Engineer: The target is a TrmB family transcriptional regulator from Archaeoglobi: MMSIKQMAKTMDCKSFLQCFFGLNSEDVRVYEALSMGFERIEDISKFVGKKENSVYKSLQKLMISGLAYREKKVIEGGGYYFVYKPTPKSEIAREIENVLNELCEKVKSLMRDFLDSGPRLQGLRNLQ

The starting antibody Fv, numbered sequentially along its heavy (H:) and light (L:) chains, is: VH: QVQLVQSGAEVAKPGTSVKLSCKASGYFLLSPEIQWVKQRPGQGLEWIGTIQRINGDTGYAQKFQGKATLTADKSSKTVYMHLSSLASEDSAVYYCARFGLGFSLGKPYWGQGTSVTVSS VL: DIVMTQSHLSMSTSLGDPVSITCKASQDVDKLLAWYQQKPGQSPRRLIYSASNRSIGVPDRFTGSGAGTDFTFTISSVQAEDLAVYYCQQLLDFPATFGGGTKLEIK

Computed backbone of the complex, before any changes:
């Protein structure tokens, strides 16, 4: 895991997804394929140049992470298949903003507790 | 801040049905599927099914086909699980959850659980 | 369905001792595996995601390892507050099945 300083120096859209969602570069390529409108595993597989089972694993990671979803398409006469779609970017951005705000509020609370404690008494309590 | 808040405990007679709710508080969480999990007293966790709030699509474990029905109301940020034809084996705590594979983004959320007791 | 098997229903250990809990998948789940801790009366808490990564706020004594079908969860030095049931869960495919659970008891 990179430090915050390293992330600030090297952060881009790809490294952000890798760091914050636990995705590898293949997963990000699959997400990019979804963003370009590829919906079927076989089509995504051809586009990214990876086997279908590797693409399936990446899609599962994306879905659990909230970056993708799927639609079941029922075939007339029985059977079904899935199409995969990227989560709308506005909703991803809103979730990211919510998490950052929660972290910021937590840090502010910890800082307030630290400042209120004073070095003389609270420092000793915290070392216990 | 996001929480999954579930409806209160239910006591029901055999042969009846109950409808459990799970509401996301805070900002709308569209994309992760909302999952449902059963846990009988003193027993393990059992995956029931999943629902995608964005489109209402569902999936169920074979054991729960016909027993559980999942629906979603986008406007109220609420998903529901309907349990039909209640029997004693349906007495359990039912959790709604968002699973996750991420550190802070894409982290999991679990509801507090809803107890269902089926008794005559 | 992918069957997740935890070979031990319970394990007894002494405070300060290491303990390892195993989980086996009926087919390759890559690293799409989570470990949960559940204390009485509480919802499950994720400790490990993607087989080996600690969730935020999880102490260093908790570790996970493995990939494919064989996974191990280890507590390097058991503390009193670690009394709980531990579950593995695969997240490769739905149903996202759980292991049967391993109850950790303190001698």
């Amino acid at each position: 895991m990179m430090s915050i300083k390293q992330m600030a120096k090297t952060m881009d859209c790809k490294s952000f997804l890798q760091c914050f969602f636990g995705l590898n570069s293949e997963d990000v390529r699959v997400y990019e394929a979804l963003s370009m409108g590829f919906e079927r595993i076989e089509d995504i597989s051809k586009f990214v140049g990876k086997k279908e089972n590797s693409v399936y694993k990446s899609l599962q990671k994306l879905m659990i992470s909230g970056l993708a979803y799927r639609e079941k398409k029922v075939i007339e006469g029985g059977g079904y298949y899935f199409v995969y779609k990227p989560t709308p970017k506005s909703e991803i951005a809103r979730e990211i903003e919510n998490v950052l705000n929660e972290l910021c509020e937590k840090v502010k609370s910890l800082m307030r507790d630290f400042l209120d404690s004073g070095p003389r008494l609270q420092g000793l309590r915290n070392l216990q | 801040q996001v929480q999954l808040v579930q409806s209160g405990a239910e006591v029901a007679k055999p042969g009846t049905s109950v409808k459990l709710s799970c509401k996301a508080s805070g900002y709308f969480l569209l994309s992760p599927e909302i999952q449902w999990v059963k846990q009988r007293p003193g027993q393990g966790l059992e995956w029931i099914g999943t629902i995608q709030r964005i489109n209402g699509d569902t999936g169920y474990a074979q054991k729960f086909q016909g027993k559980a029905t999942l629906t979603a109301d986008k406007s109220s940020k609420t998903v529901y699980m309907h349990l039909s034809s209640l029997a004693s084996e349906d007495s359990a705590v039912y959790y709604c959850a968002r699973f996750g594979l991420g550190f802070s983004l894409g982290k999991p959320y679990w509801g507090q659980g809803t107890s269902v007791t089926v008794s005559s | 369905d992918i069957v997740m098997t935890q070979s031990h229903l319970s394990m007894s250990t002494s405070l300060g001792d290491p303990v390892s809990i195993t989980c086996k998948a009926s087919q390759d789940v890559d690293k799409l595996l989570a470990w949960y801790q559940q204390k009485p009366g509480q919802s499950p808490r994720r400790l490990i995601y993607s087989a080996s990564n600690r969730s935020i706020g999880v102490p260093d004594r908790f570790t996970g390892s493995g990939a494919g079908t064989d996974f191990t969860f280890t507590i390097s030095s058991v503390q009193a507050e670690d009394l709980a049931v531990y579950y593995c869960q695969q997240l490769l495919d739905f149903p996202a099945t759980f292991g049967g659970g391993t109850k950790l008891e303190i001698k």

Analyst: All structures and binding effects here are computed, and would take experiments to confirm.

Engineer: For binding, is H:F99L an upgrade or a downgrade?

Analyst: A predicted upgrade, so it becomes the current lead. In CDR-H3, phenylalanine and the smaller leucine both only graze the target's I64. Elsewhere, H:F103 loses its packing against M1, and L:F94 against I64. The contacts don't explain the gain.

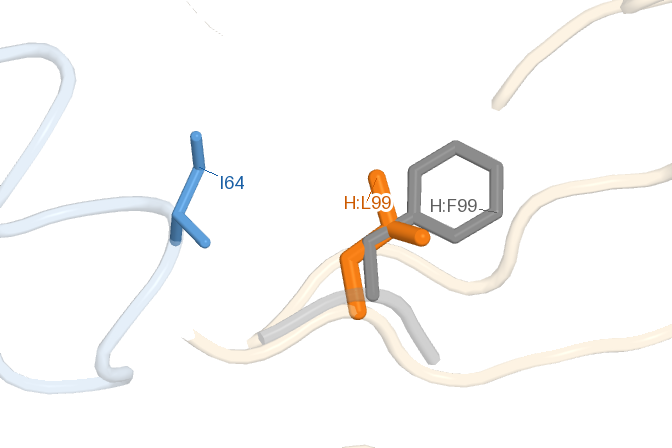
H:F99L beside target I64, with the old side chain gray, the new one orange and target residues blue. Here and below, any dashes link polar atoms that lie close in one sampled model; the text goes by what most predictions agree on, which may be fewer bonds.

Engineer: True or false: H:G102V/L:L32F strengthens binding.

Analyst: False; predicted binding gets much weaker. Valine in CDR-H3 rests against I64, where glycine had no lasting contact, and phenylalanine in CDR-L1 adds K57 to leucine's contact with K61. But H:L105 leaves F20 and F21, and H:V2 loses its backbone hydrogen bond to E102. The loop may need glycine's flexibility, though this pair can't assign blame.

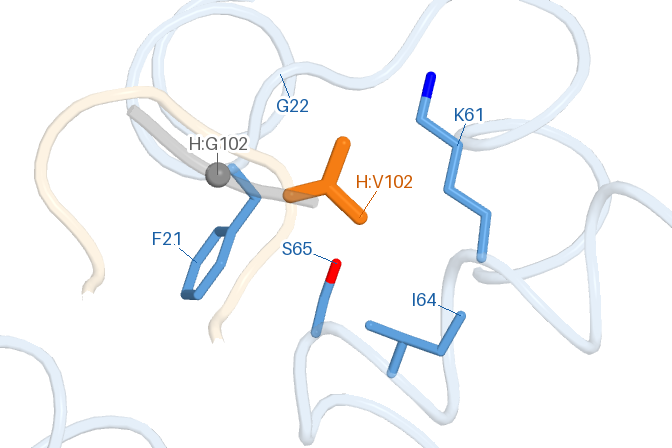
H:G102V with target F21, G22, K61, I64 and S65.

Engineer: Does H:N55L weaken or strengthen the association?

Analyst: It weakens it greatly in the prediction. The CDR-H2 asparagine hydrogen-bonds to the backbone of R70, in a target strand. Leucine's side chain cannot do that, which may be the cause, but the mutant can't be placed reliably enough to read its contacts.

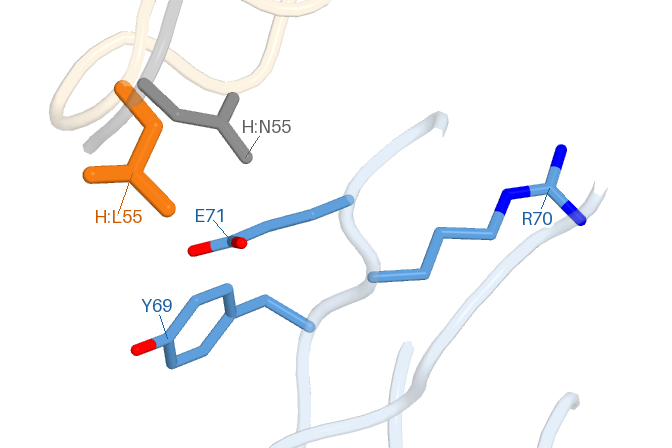
H:N55L overlaid on the earlier pose, with target Y69, R70 and E71.

Engineer: Is L:L92S worse at binding than the current lead?

Analyst: Yes, it's predicted to be far worse. The CDR-L3 leucine lies against K57 and makes a backbone hydrogen bond to Q60, while serine only brushes those residues and Y56. L:F94 gains packing on Q60, but hydrogen bonds from H:V2 to E102 and from H:S31 to G66 and T87 disappear. Serine is probably too small and polar to cover the lysine's hydrocarbon stem.

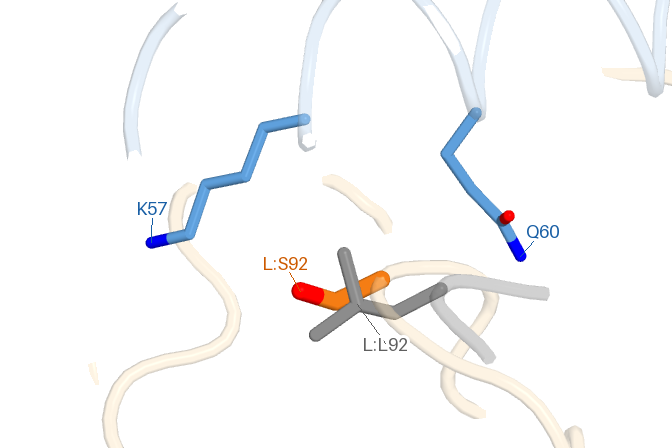
L:L92S with target K57 and Q60.

Engineer: Is H:L29I an upgrade or a downgrade?

Analyst: A predicted downgrade. This CDR-H1 leucine nestles against G66, E91 and E95, whereas isoleucine scarcely reaches E95. Its neighbor H:L30 picks up F21, G66 and E95, but H:S31 loses its hydrogen bonds to G66 and T87. Isoleucine branches closer to the backbone, which may shift the loop.

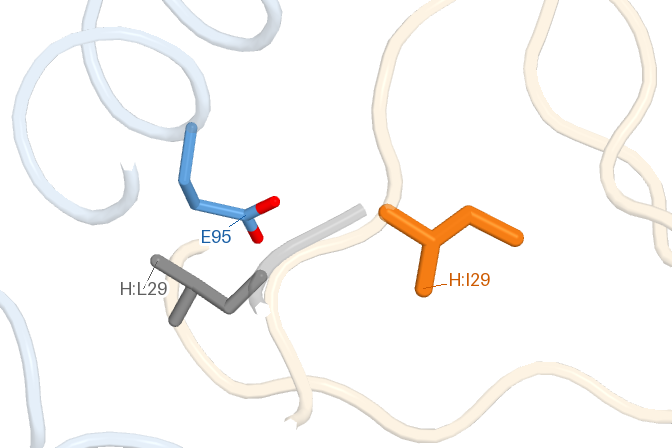
H:L29I near target E95, with the old binder overlaid on the new pose.

Engineer: True or false: H:G106E/L:F94G improves binding.

Analyst: False; binding is expected to weaken. The CDR-H3 glycine lightly touches F21 and E95, and the CDR-L3 phenylalanine skims Q60 and R70. Neither replacement holds a contact, and H:L105 loses F21, H:L30 loses E91 and H:V2 loses E102. A glutamate could be unwelcome near an aromatic ring and another acid, but either replacement might be responsible.

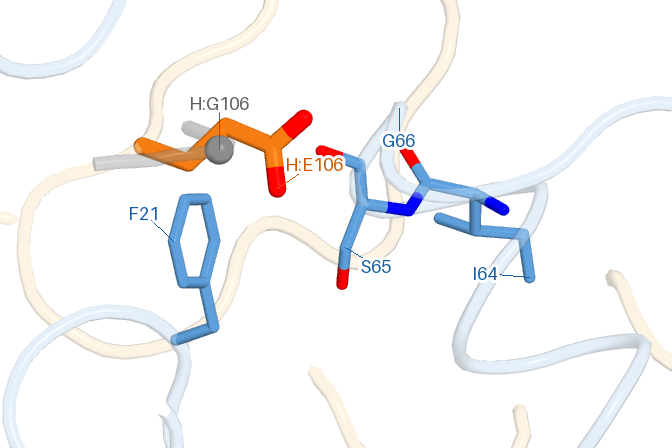
H:G106E with target F21, I64, S65 and G66.

Engineer: Does H:L105F/L:F94E weaken or strengthen the association?

Analyst: Neither, by prediction, so the current lead stays. H:L105, in CDR-H3, sits in a hydrophobic patch formed by the target's F20, F21, I96 and V99. Phenylalanine uses the same patch, trading F21 for L100. On the light chain, glutamate turns a glancing contact with R70 into a salt bridge. That brings no net benefit, perhaps because pairing charges costs them some of their water.

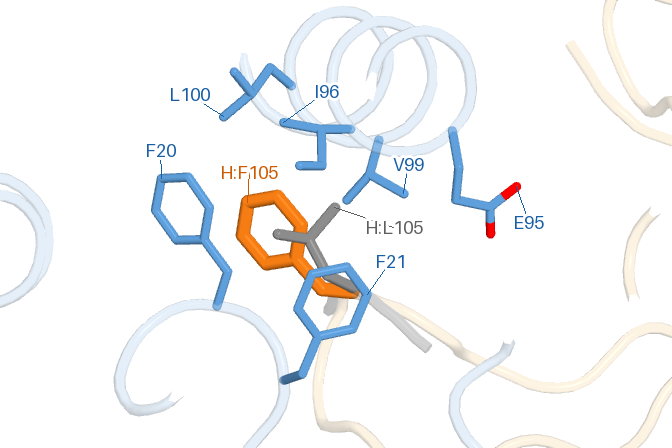
H:L105F with target F20, F21, E95, I96, V99 and L100.

Engineer: Does H:Q52D/H:K107N bind worse than the current lead?

Analyst: Yes, far worse in the prediction. H:Q52, in CDR-H2, leans on Y69 and hydrogen-bonds to the backbone of R70, while H:K107, in CDR-H3, has no persistent target contact. Aspartate is shorter than glutamine and lacks its donor group, making it a plausible suspect. However, the mutant's pose is too uncertain to interpret, and the replacements aren't separated.

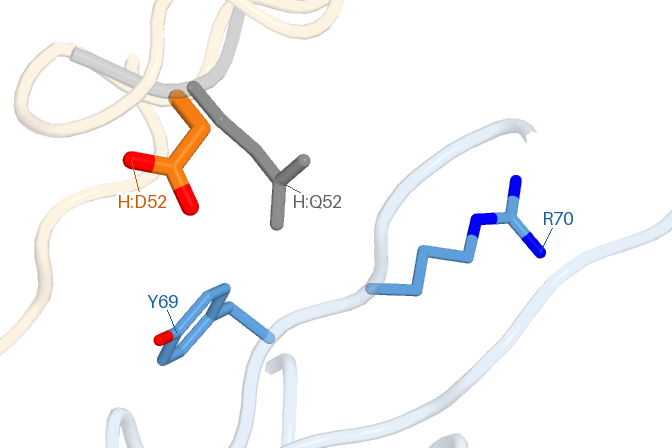
H:Q52D overlaid on the earlier pose, with target Y69 and R70.

Engineer: Upgrade or downgrade for H:L30K/H:I54R?

Analyst: A predicted upgrade, and both replacements join H:F99L in the current lead. Arginine in CDR-H2 keeps isoleucine's packing on Y69 and adds a salt bridge to E91. Lysine in CDR-H1 only grazes E91, giving up leucine's packing and backbone hydrogen bond there. H:T58 gains a backbone hydrogen bond to K72, H:S31 swaps its bond to G66 for packing, and H:Q52 and H:N55 release the R70 backbone. Positive charge plausibly suits this acidic spot, but neither replacement can take sole credit.

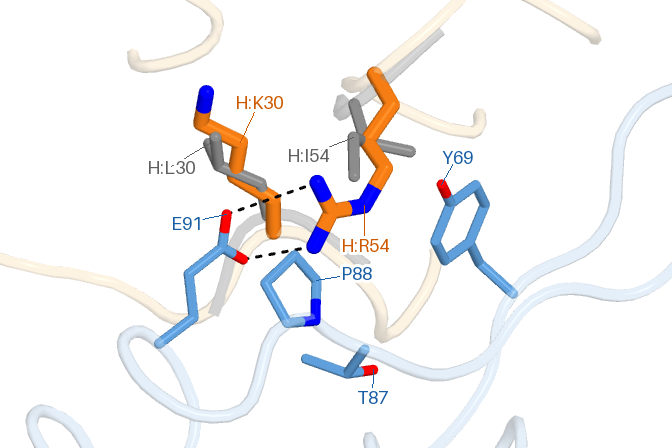
H:L30K/H:I54R with target Y69, T87, P88 and E91.

Engineer: True or false: H:G106I strengthens binding.

Analyst: False; computed binding falls sharply. Glycine now sits lightly against F21 and S65, whereas isoleucine packs against V99. H:F103 gains F20, but H:Y27 exchanges its contacts with E91 and E95 for a hydrogen bond to R94, and H:V2 loses E102. Together with the earlier glutamate mutant, this suggests that the loop needs glycine's small size or backbone freedom here.

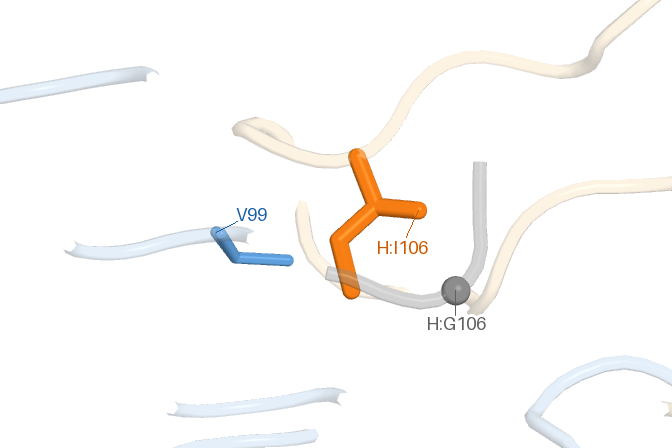
H:G106I near target V99, with the old binder overlaid on the new pose.

Engineer: Does H:L105F alone weaken or strengthen the association?

Analyst: Neither; predicted binding is about the same, and leucine stays. Phenylalanine retains F20, F21, I96 and V99 and also reaches L100. The patch seems to accept either hydrophobic side chain without rewarding extra bulk.

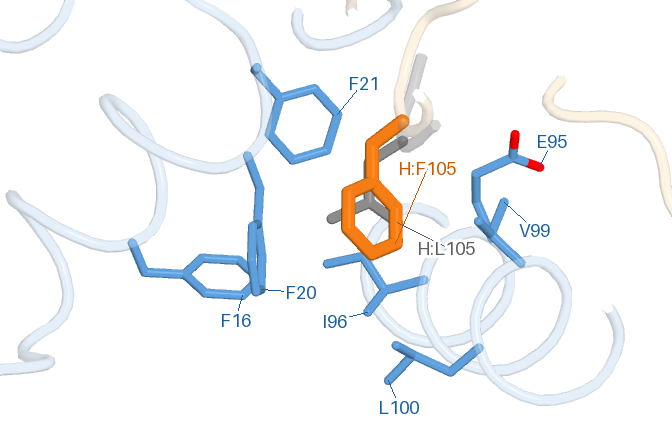
H:L105F with target F16, F20, F21, E95, I96, V99 and L100.

Engineer: Is L:L32F alone worse than the current lead?

Analyst: No, they're comparable in the prediction, so the lead is unchanged. The ring extends leucine's contact with K61 to K57 and Q60, while L:L92 gives up K57 and gains a backbone hydrogen bond to Y56. This tolerance points to H:G102V as the likelier problem in the earlier pair, although the lead has changed since then.

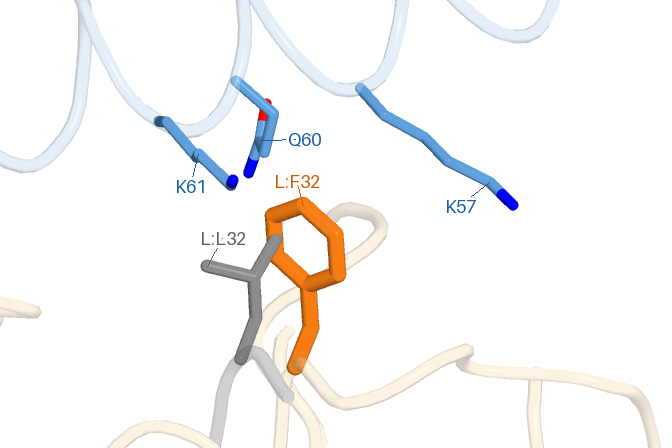
L:L32F with target K57, Q60 and K61.

Engineer: Is H:K30L/H:L99F an upgrade or a downgrade?

Analyst: A large predicted downgrade. It restores the starting residues at these positions while keeping H:R54. H:L30 packs against F21, G66, I92 and E95, where lysine just brushed E91, and either residue at H:99 hardly meets I64. H:Q52 gains Y69, but H:Y27 loses E91 and R94, and H:V2 loses E102. The leucine may gain its packing by displacing CDR-H1, though undoing the earlier benefit at H:99 could also account for the drop.

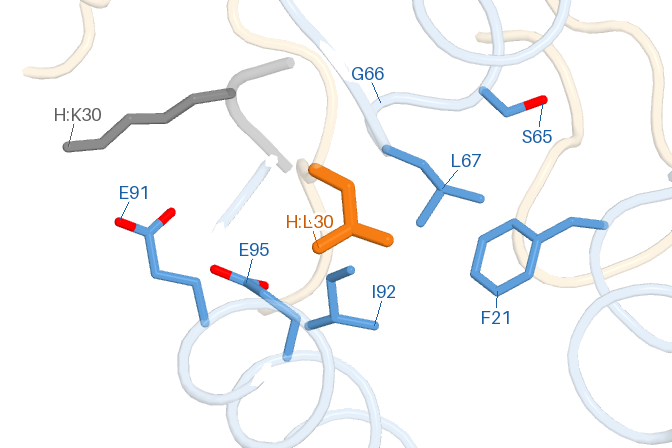
H:K30L with target F21, S65, G66, L67, E91, I92 and E95, the old binder overlaid on the new pose.

Engineer: True or false: H:E33Q improves binding.

Analyst: False; it's predicted to bind far more weakly. The CDR-H1 glutamate just touches R70, while glutamine skims M63 instead. H:D57 forms a salt bridge with R70, and H:Q52 and H:N55 regain Y69 and the R70 backbone, respectively. But H:D57 and H:T58 lose their hydrogen bonds to K72, and H:S31 loses packing on T87. The negative charge may help position this region near R70, even without a firm contact.

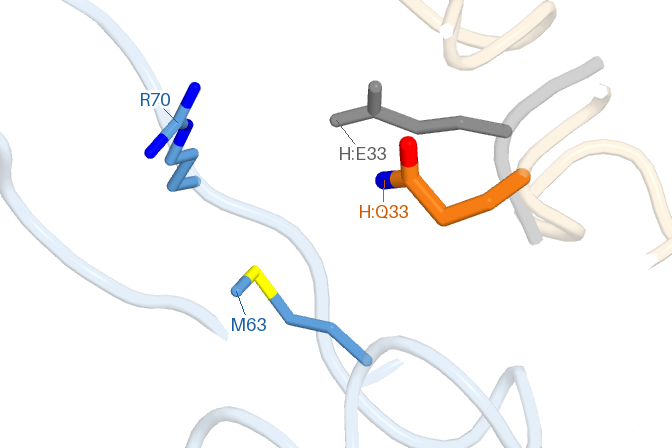
H:E33Q with target M63 and R70.

Engineer: Which design is best overall?

Analyst: The one carrying H:L30K/H:I54R/H:F99L. It's predicted to bind far better than the start, with moderate confidence in the modelled interface. Its sequence is: VH: QVQLVQSGAEVAKPGTSVKLSCKASGYFLKSPEIQWVKQRPGQGLEWIGTIQRRNGDTGYAQKFQGKATLTADKSSKTVYMHLSSLASEDSAVYYCARLGLGFSLGKPYWGQGTSVTVSS VL: DIVMTQSHLSMSTSLGDPVSITCKASQDVDKLLAWYQQKPGQSPRRLIYSASNRSIGVPDRFTGSGAGTDFTFTISSVQAEDLAVYYCQQLLDFPATFGGGTKLEIK

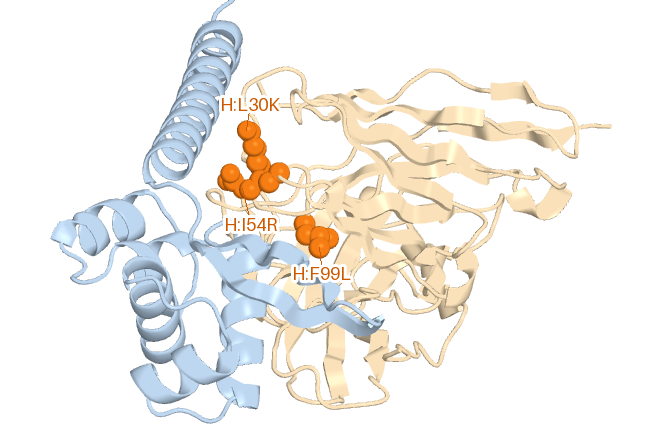
The final complex, with the target pale blue, the binder pale orange and side chains that differ from the start as orange spheres.

Engineer: What does this target want from a binder?

Analyst: The predictions favor hydrophobic side chains on its helices: leucine or phenylalanine at H:105 for F20, F21, I96 and V99, with H:L101 and L:L91 covering I64. Around K57 and K61, they favor leucine at L:92 and leucine or phenylalanine at L:32, alongside L:D30 pairing with K57 and L:D93 hydrogen-bonding to Y56.

The acidic stretch at E91 and E95 appears to suit packing by H:Y27 and H:L29 and salt bridges from H:R54 and H:R98. The target's strand takes polar partners, with H:D57 and H:T58 bonding to K72. Lysine at H:30 accompanies the favored arginine at H:54, and H:L99 and H:E33 are preferred despite minimal contact.

The predictions argue against isoleucine at H:29, leucine at H:55, serine at L:92, removing the charge at H:33 and adding bulk at H:G106. On evidence from paired replacements, they also favor keeping H:G102 and H:Q52. Extra local packing is a poor guide, since it often comes with lost contacts elsewhere.